Designing a nanobody against a bacterial KTSC domain-containing protein

Target, a bacterial KTSC domain-containing protein: MEMIPVNSSNLAAIGYDPDSAVLYIEFKDGSAYEYFDVPQHEYDGLMAADSHGTYAHQNIYKRYRQNKIR

Starting nanobody, numbered sequentially along the chain: EVQLVESGGGLVQPGGSLRLSCAASGFTFHHYVMSWVRQAPGKGLEWIGRIFSAGNTEYNPSLQSLVTISRDNSKNTLYLQMNSLRAEDTATYYCARSKTWRRGDFDYWGQGTTVTVSS

Predicted starting complex, target first:
């Protein structure tokens, strides 16, 4: 899946697999996370947000099951 | 079309070093997590490591002291530096584009380049 670089203080890149509904985030500190069962409209909202970091904090990090990759 | 072409394999003496290259084309290289995988003769595939789109790396723990993965996004090229090579490192080495972040989940592979470690 394609990782889209973003302009953010904390996030480096965001990707999404609509077939599996998995959201992928690379952070600037070098960590990387998967978020499961993320609907398409949530990804669309994240990518359209004025602040990707603020949107993720408010709508992603606490709402979806996650797996830390690194 | 997506293409991955490995090069730099060959015969090397034990204790030697070798740098493999993977030339990528047909996709936006710096948007993808890229991996190196090897297959020794008569053996299964062994994951070596990967480099994330932002440049961070993750290695197979059994190999991490012997290998370094890097990328040059301006040249669409993935690299594998191998040091202190042993006969057991004789294998065909493949670069692969990650489909997901699950190890072994790749959508495109190169043809491979063969490294032979022998005196």
């Amino acid at each position: 899946m394609e990782m889209i670089p973003v302009n953010s203080s904390n996030l480096a890149a965001i990707g999404y697999d609509p077939d599996s509904a998995v959201l992928y985030i690379e952070f600037k500190d070098g960590s990387a996370y998967e978020y499961f069962d993320v609907p398409q409209h949530e990804y669309d909202g994240l990518m359209a947000a004025d602040s990707h970091g603020t949107y993720a904090h408010q709508n992603i990090y606490k709402r979806y099951r996650q797996n830390k990759i690194r | 079309e997506v293409q991955l072409v490995e090069s730099g394999g060959g015969l090397v003496q034990p204790g030697g070093s070798l740098r493999l290259s993977c030339a990528a084309s047909g996709f936006t290289f710096h948007h993808y997590v890229m991996s190196w995988v090897r297959q020794a003769p008569g053996k299964g595939l062994e994951w070596i490591g990967r480099i994330f789109s932002a440049g961070n790396t993750e290695y197979n723990p059994s190999l991490q002291s012997l290998v370094t993965i890097s990328r040059d996004n301006s040249k669409n090229t993935l690299y594998l530096q191998m040091n202190s090579l042993r006969a057991e490192d004789t294998a065909t080495y493949y670069c692969a584009r990650s489909k997901t972040w699950r190890r072994g989940d790749f959508d495109y592979w190169g043809q491979g380049t063969t490294v032979t470690v022998s005196s």

All structures and binding outcomes here are computational predictions, not assay results.

1. Problem: What happens when the binder's CDR2 takes Asn56 to Tyr and Glu58 to Trp? Solution: The pair is predicted to diminish binding relative to the start. Asn56 originally rests against target Gly30 and Arg70, while Glu58 grazes Ile69 and Arg70. The variant cannot be placed reliably, so its contacts are unknown.

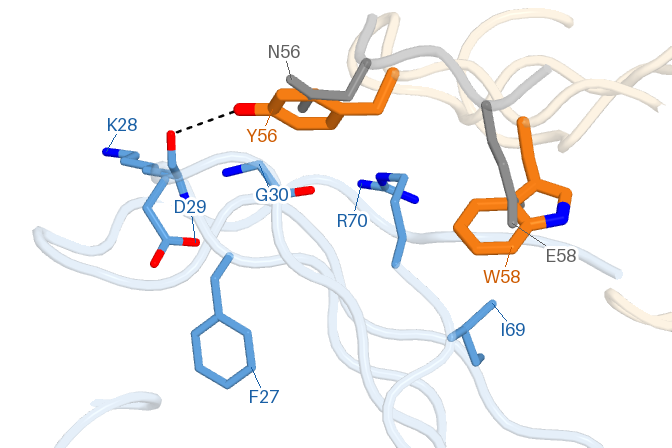
Asn56 to Tyr and Glu58 to Trp near target Gly30, Ile69 and Arg70, with old side chains gray, new ones orange and target residues blue. Throughout, dashed lines are the polar contacts of just the one model drawn; the text follows the consensus of the predictions, so the two can differ.

2. Problem: How does the binder fare with Thr28 to Tyr in CDR1 and Arg50 to Ile in CDR2? Solution: The predicted effect is negative. The original residues only brush target Glu2 and Ile69, respectively, and without a dependable new pose the loss goes unexplained.

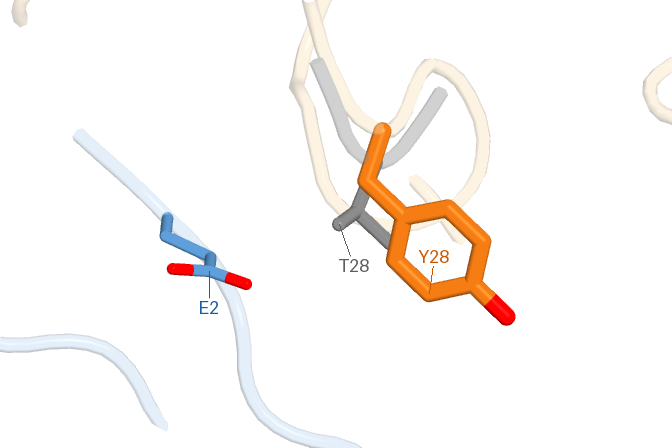
Thr28 to Tyr beside target Glu2.

3. Problem: What about binder Arg50 to Lys with Glu58 to Ala? Solution: These edits are predicted to be damaging. Lysine keeps a positive charge and alanine removes a negative one, both on the fringe near target Ile69. The resulting pose is too uncertain to interpret.

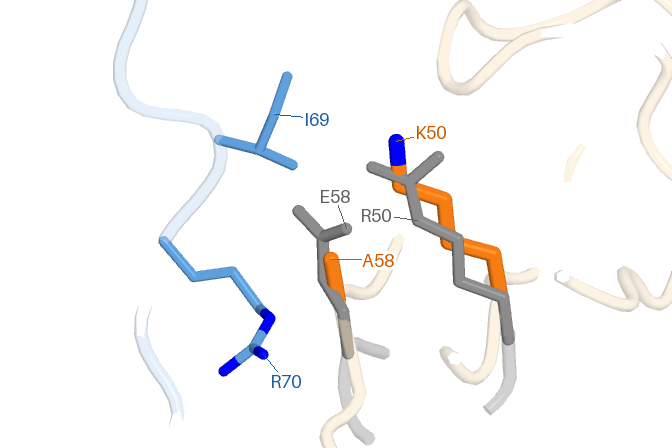
Arg50 to Lys and Glu58 to Ala near target Ile69 and Arg70.

4. Problem: What does His31 to Tyr do in the binder's CDR1? Solution: It is predicted to diminish binding, so the start remains the current lead. His31 hydrogen-bonds to target Glu2, pairs backbones with Met3 and touches Pro5. The larger tyrosine may fit this spot poorly, though no reliable structure confirms that.

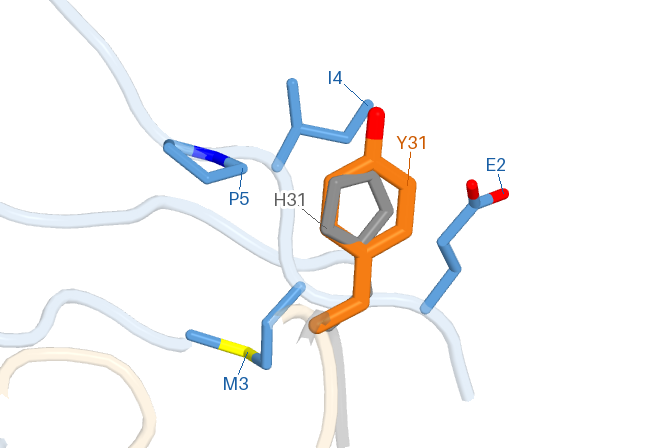
His31 to Tyr beside target Glu2, Met3 and Pro5.

5. Problem: What follows from binder Glu58 to Asp in CDR2 and Ser98 to Met in CDR3? Solution: The pair is predicted to boost binding, and this design becomes the current lead. Before and after, position 58 only skims target Ile69 and Arg70, and position 98 skims target Met1. These contacts do not explain the gain.

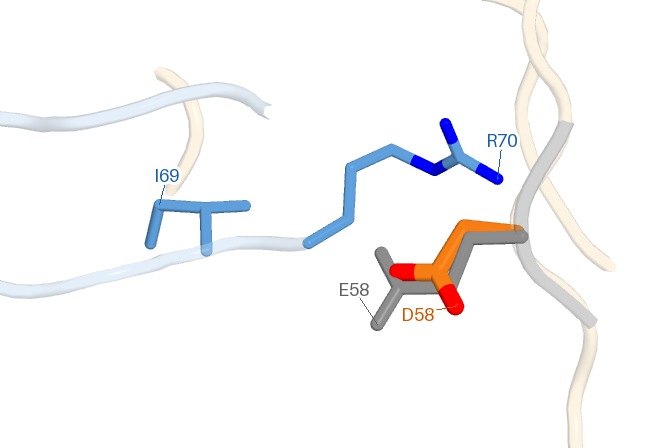
Glu58 to Asp near target Ile69 and Arg70.

6. Problem: How does the current lead respond to His31 to Arg with Trp101 to Val? Solution: The predicted effect is strongly negative. Trp101, in CDR3, lies against target Met1, Met3, Tyr24, Glu26, Ala32, Tyr33 and Ile69. Valine is probably too small for this largely hydrophobic patch, but the pose is uncertain and Arg31 may contribute.

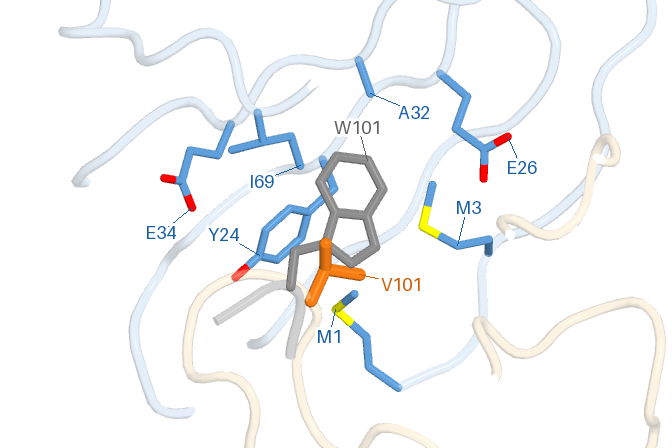
Trp101 to Val among target Met1, Met3, Tyr24 and Ile69.

7. Problem: What if binder His31 to Arg comes with Trp101 to Phe? Solution: This pairing is predicted to diminish binding. Arg31 forms a salt bridge with target Glu2 and trades Pro5 for Ile4. Phe101 keeps much of the target patch but loses Glu26, Ala32 and Tyr33. The milder loss than in design 6 suggests that phenylalanine replaces tryptophan better than valine does.

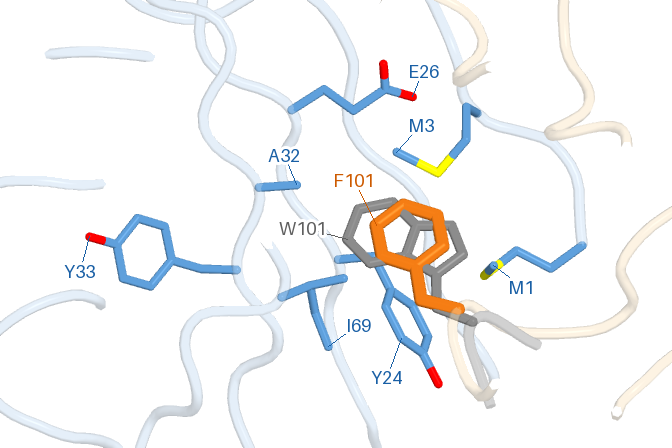
Trp101 to Phe among target Tyr24, Glu26, Ala32 and Tyr33.

8. Problem: What is the effect of Ser53 to Val in the binder's CDR2? Solution: It is predicted to boost binding greatly and joins the current lead. Valine gives up serine's side-chain hydrogen bond to target Glu26, keeps the backbone bond and the Met3 contact, and reaches Ala13. Nonpolar packing seems worth more here than the hydroxyl.

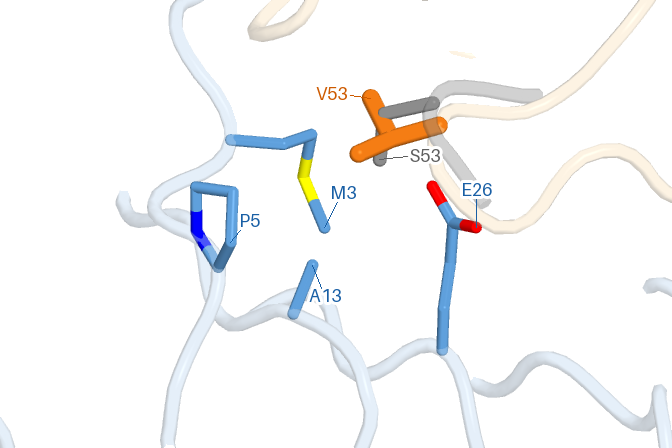
Ser53 to Val beside target Met3, Ala13 and Glu26.

9. Problem: How does Tyr32 to His play out in the binder's CDR1? Solution: It is predicted to be tolerated, with no clear change, and is not kept. His32 still touches target Glu2 but not Met1, which also loses the backbone hydrogen bond it now makes with binder Met98. Those particular contacts appear dispensable.

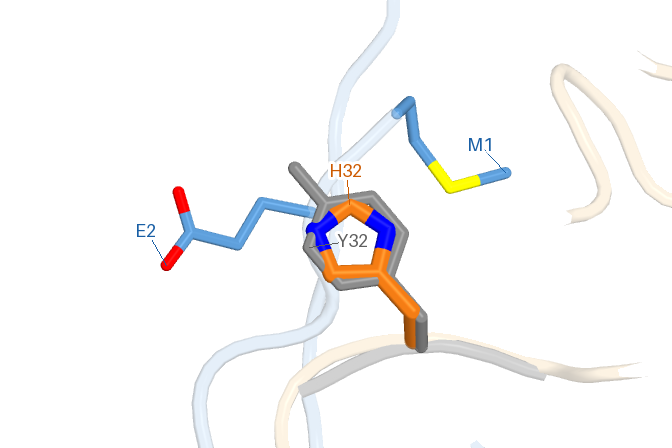
Tyr32 to His beside target Met1 and Glu2.

10. Problem: What happens with binder Val53 to His? Solution: The edit is predicted to be very damaging. Histidine touches target Ala12 and hydrogen-bonds to Glu26, but leaves Met3 and Ala13. The backbone bonds from binder positions 53 and 54 to target Glu26 vanish, and binder Phe52 and Trp101 lose some packing. The bulkier ring probably displaces the loop.

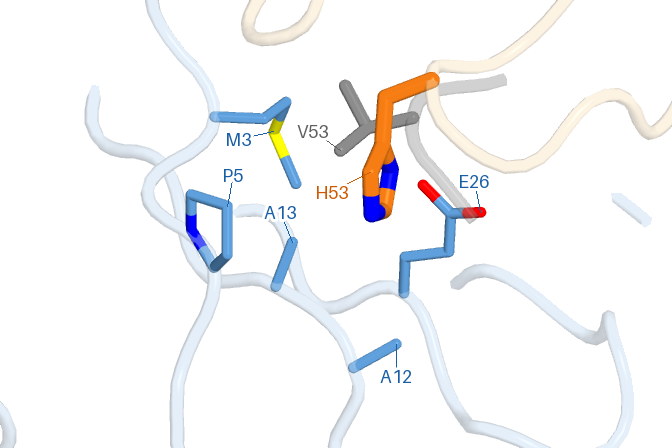
Val53 to His near target Met3, Ala12, Ala13 and Glu26.

11. Problem: What do Thr57 to Tyr in CDR2 and Lys99 to Met in CDR3 do to the binder? Solution: They are predicted to diminish binding sharply. Both positions keep their backbone hydrogen bonds, to target Arg70 and Met1 respectively. However, binder Asp58 loses the salt bridge it makes to target Arg70 in the current lead, which may explain part of the drop.

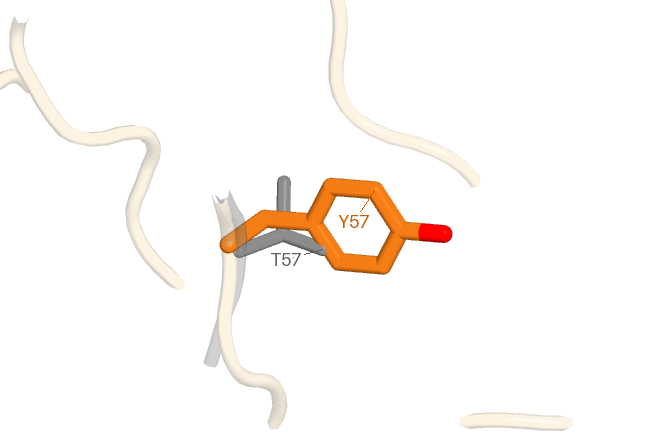
Thr57 to Tyr, with no target residue close enough to draw.

12. Problem: What about binder Asp58 to Gln with Met98 to Leu? Solution: The predicted effect is negative. Neutral Gln58 swaps the salt bridge with target Arg70 for a hydrogen bond to the Ile69 backbone, plausibly a poor trade. Leu98 retains the backbone bond to target Met1, while binder Trp101 loses touch with target Tyr33.

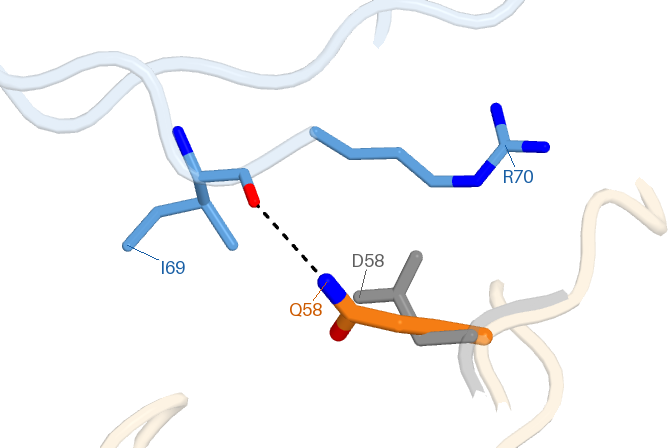
Asp58 to Gln beside target Ile69 and Arg70.

13. Problem: How does the binder take Arg50 to Tyr on its own? Solution: The edit is predicted to be highly damaging. Arg50 only grazes target Ile69, and tyrosine makes no lasting contact, so the harm looks indirect. Binder Phe52 parts from target Ile69, and binder Asp58 loses its salt bridge. A new one between binder Arg102 and target Glu34 apparently cannot compensate.

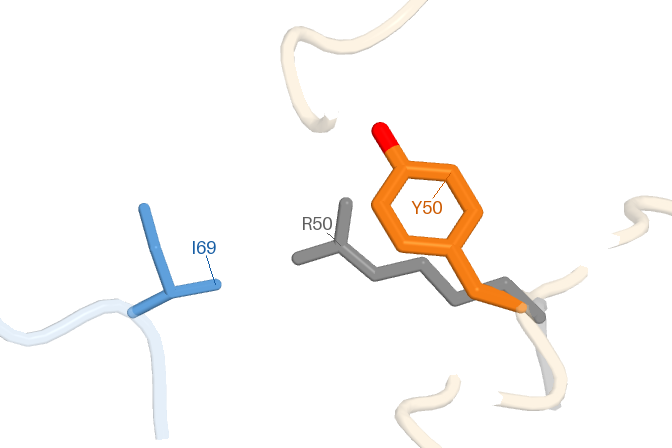
Arg50 to Tyr near target Ile69.

14. Problem: What comes of binder Asn56 to Ser with Trp101 to Met? Solution: Together they are predicted to diminish binding. Ser56 keeps target Gly30 and Arg70, but Met101 misses target Glu26, Ala32 and Tyr33. Binder Phe52 picks up that alanine, while the Asp58 salt bridge breaks. Flexible methionine seems an incomplete substitute for a broad ring.

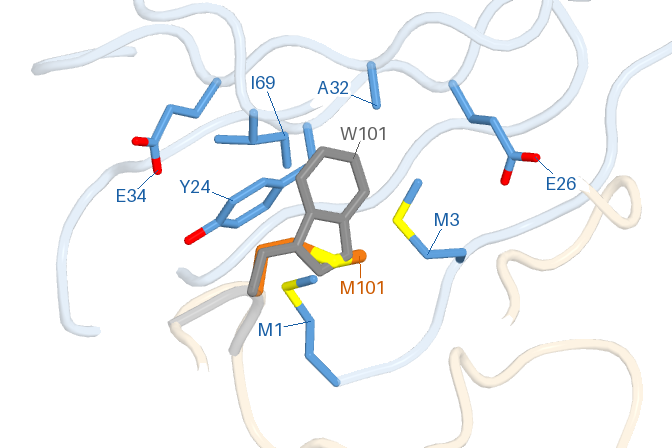
Trp101 to Met among target Met3, Tyr24, Glu26 and Ala32.

15. Problem: What happens when binder Asn56 to Tyr accompanies Arg103 to Ile in CDR3? Solution: The pair is predicted to be advantageous, and both edits enter the current lead. Tyr56 keeps target Gly30 and Arg70, adds Asp29 and hydrogen-bonds to the Lys28 backbone, although binder Phe52 loses target Ile69. Position 103 has no stable contact either way. Tyrosine's reach is a plausible cause, but neither edit is tested alone, and Tyr56 also appears in design 1, alongside Trp58.

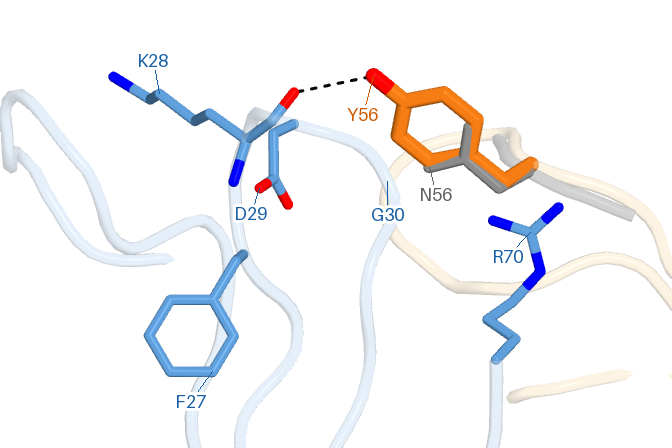
Asn56 to Tyr beside target Lys28, Asp29, Gly30 and Arg70.

16. Problem: What does Met98 to Pro do in the binder's CDR3? Solution: The predicted effect is neutral, so Met98 stays. Proline preserves the backbone hydrogen bond with target Met1, a contact that needs no particular side chain.

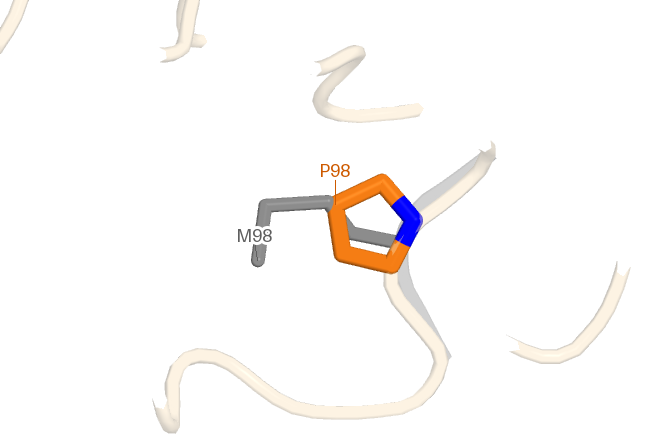
Met98 to Pro, with no target residue near enough to show.

17. Problem: How does the binder fare with Tyr56 to Glu and Trp101 to Val? Solution: The predicted effect is strongly negative. The edits remove the rings that meet the target's Lys28 to Gly30 loop and its hydrophobic patch. Lost packing is a likely cause, though no trustworthy pose emerges.

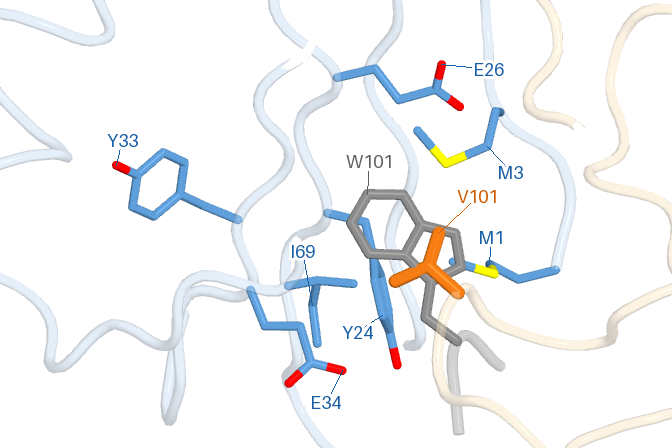
Trp101 to Val, overlaid on the earlier design's pose, near target Met1, Met3, Tyr24 and Ile69.

The best of the series is design 15, predicted to bind far better than the start. It carries Ser53 to Val, Asn56 to Tyr, Glu58 to Asp, Ser98 to Met and Arg103 to Ile.

Final sequence: EVQLVESGGGLVQPGGSLRLSCAASGFTFHHYVMSWVRQAPGKGLEWIGRIFVAGYTDYNPSLQSLVTISRDNSKNTLYLQMNSLRAEDTATYYCARMKTWRIGDFDYWGQGTTVTVSS

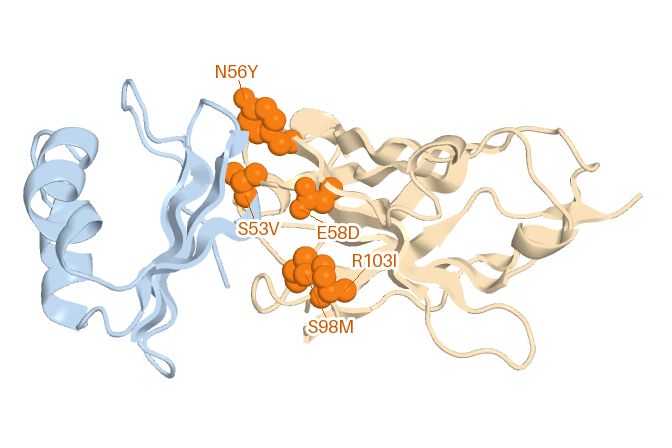
The final complex, with the target pale blue, the binder pale orange and side chains that differ from the start as orange spheres.

The predictions favor a binder with a broad aromatic side chain, Trp101, on the target's hydrophobic patch and a compact nonpolar one, Val53, against target Met3 and Ala13. They also favor His31 beside target Glu2, Tyr56 along the target's Lys28 to Gly30 loop and a short, acidic Asp58 facing target Arg70. The evidence for positions 56, 58 and 101 comes only from paired edits.

Backbone hydrogen bonds from binder positions 31, 53, 54, 57, 98 and 99 complete the modelled interface, and positions 32 and 98 allow some variation. The predictions argue against shrinking Trp101, putting a bulky polar ring at 53, or replacing Thr57 and Lys99 together. They also favor keeping Arg50, even though it hardly meets the target.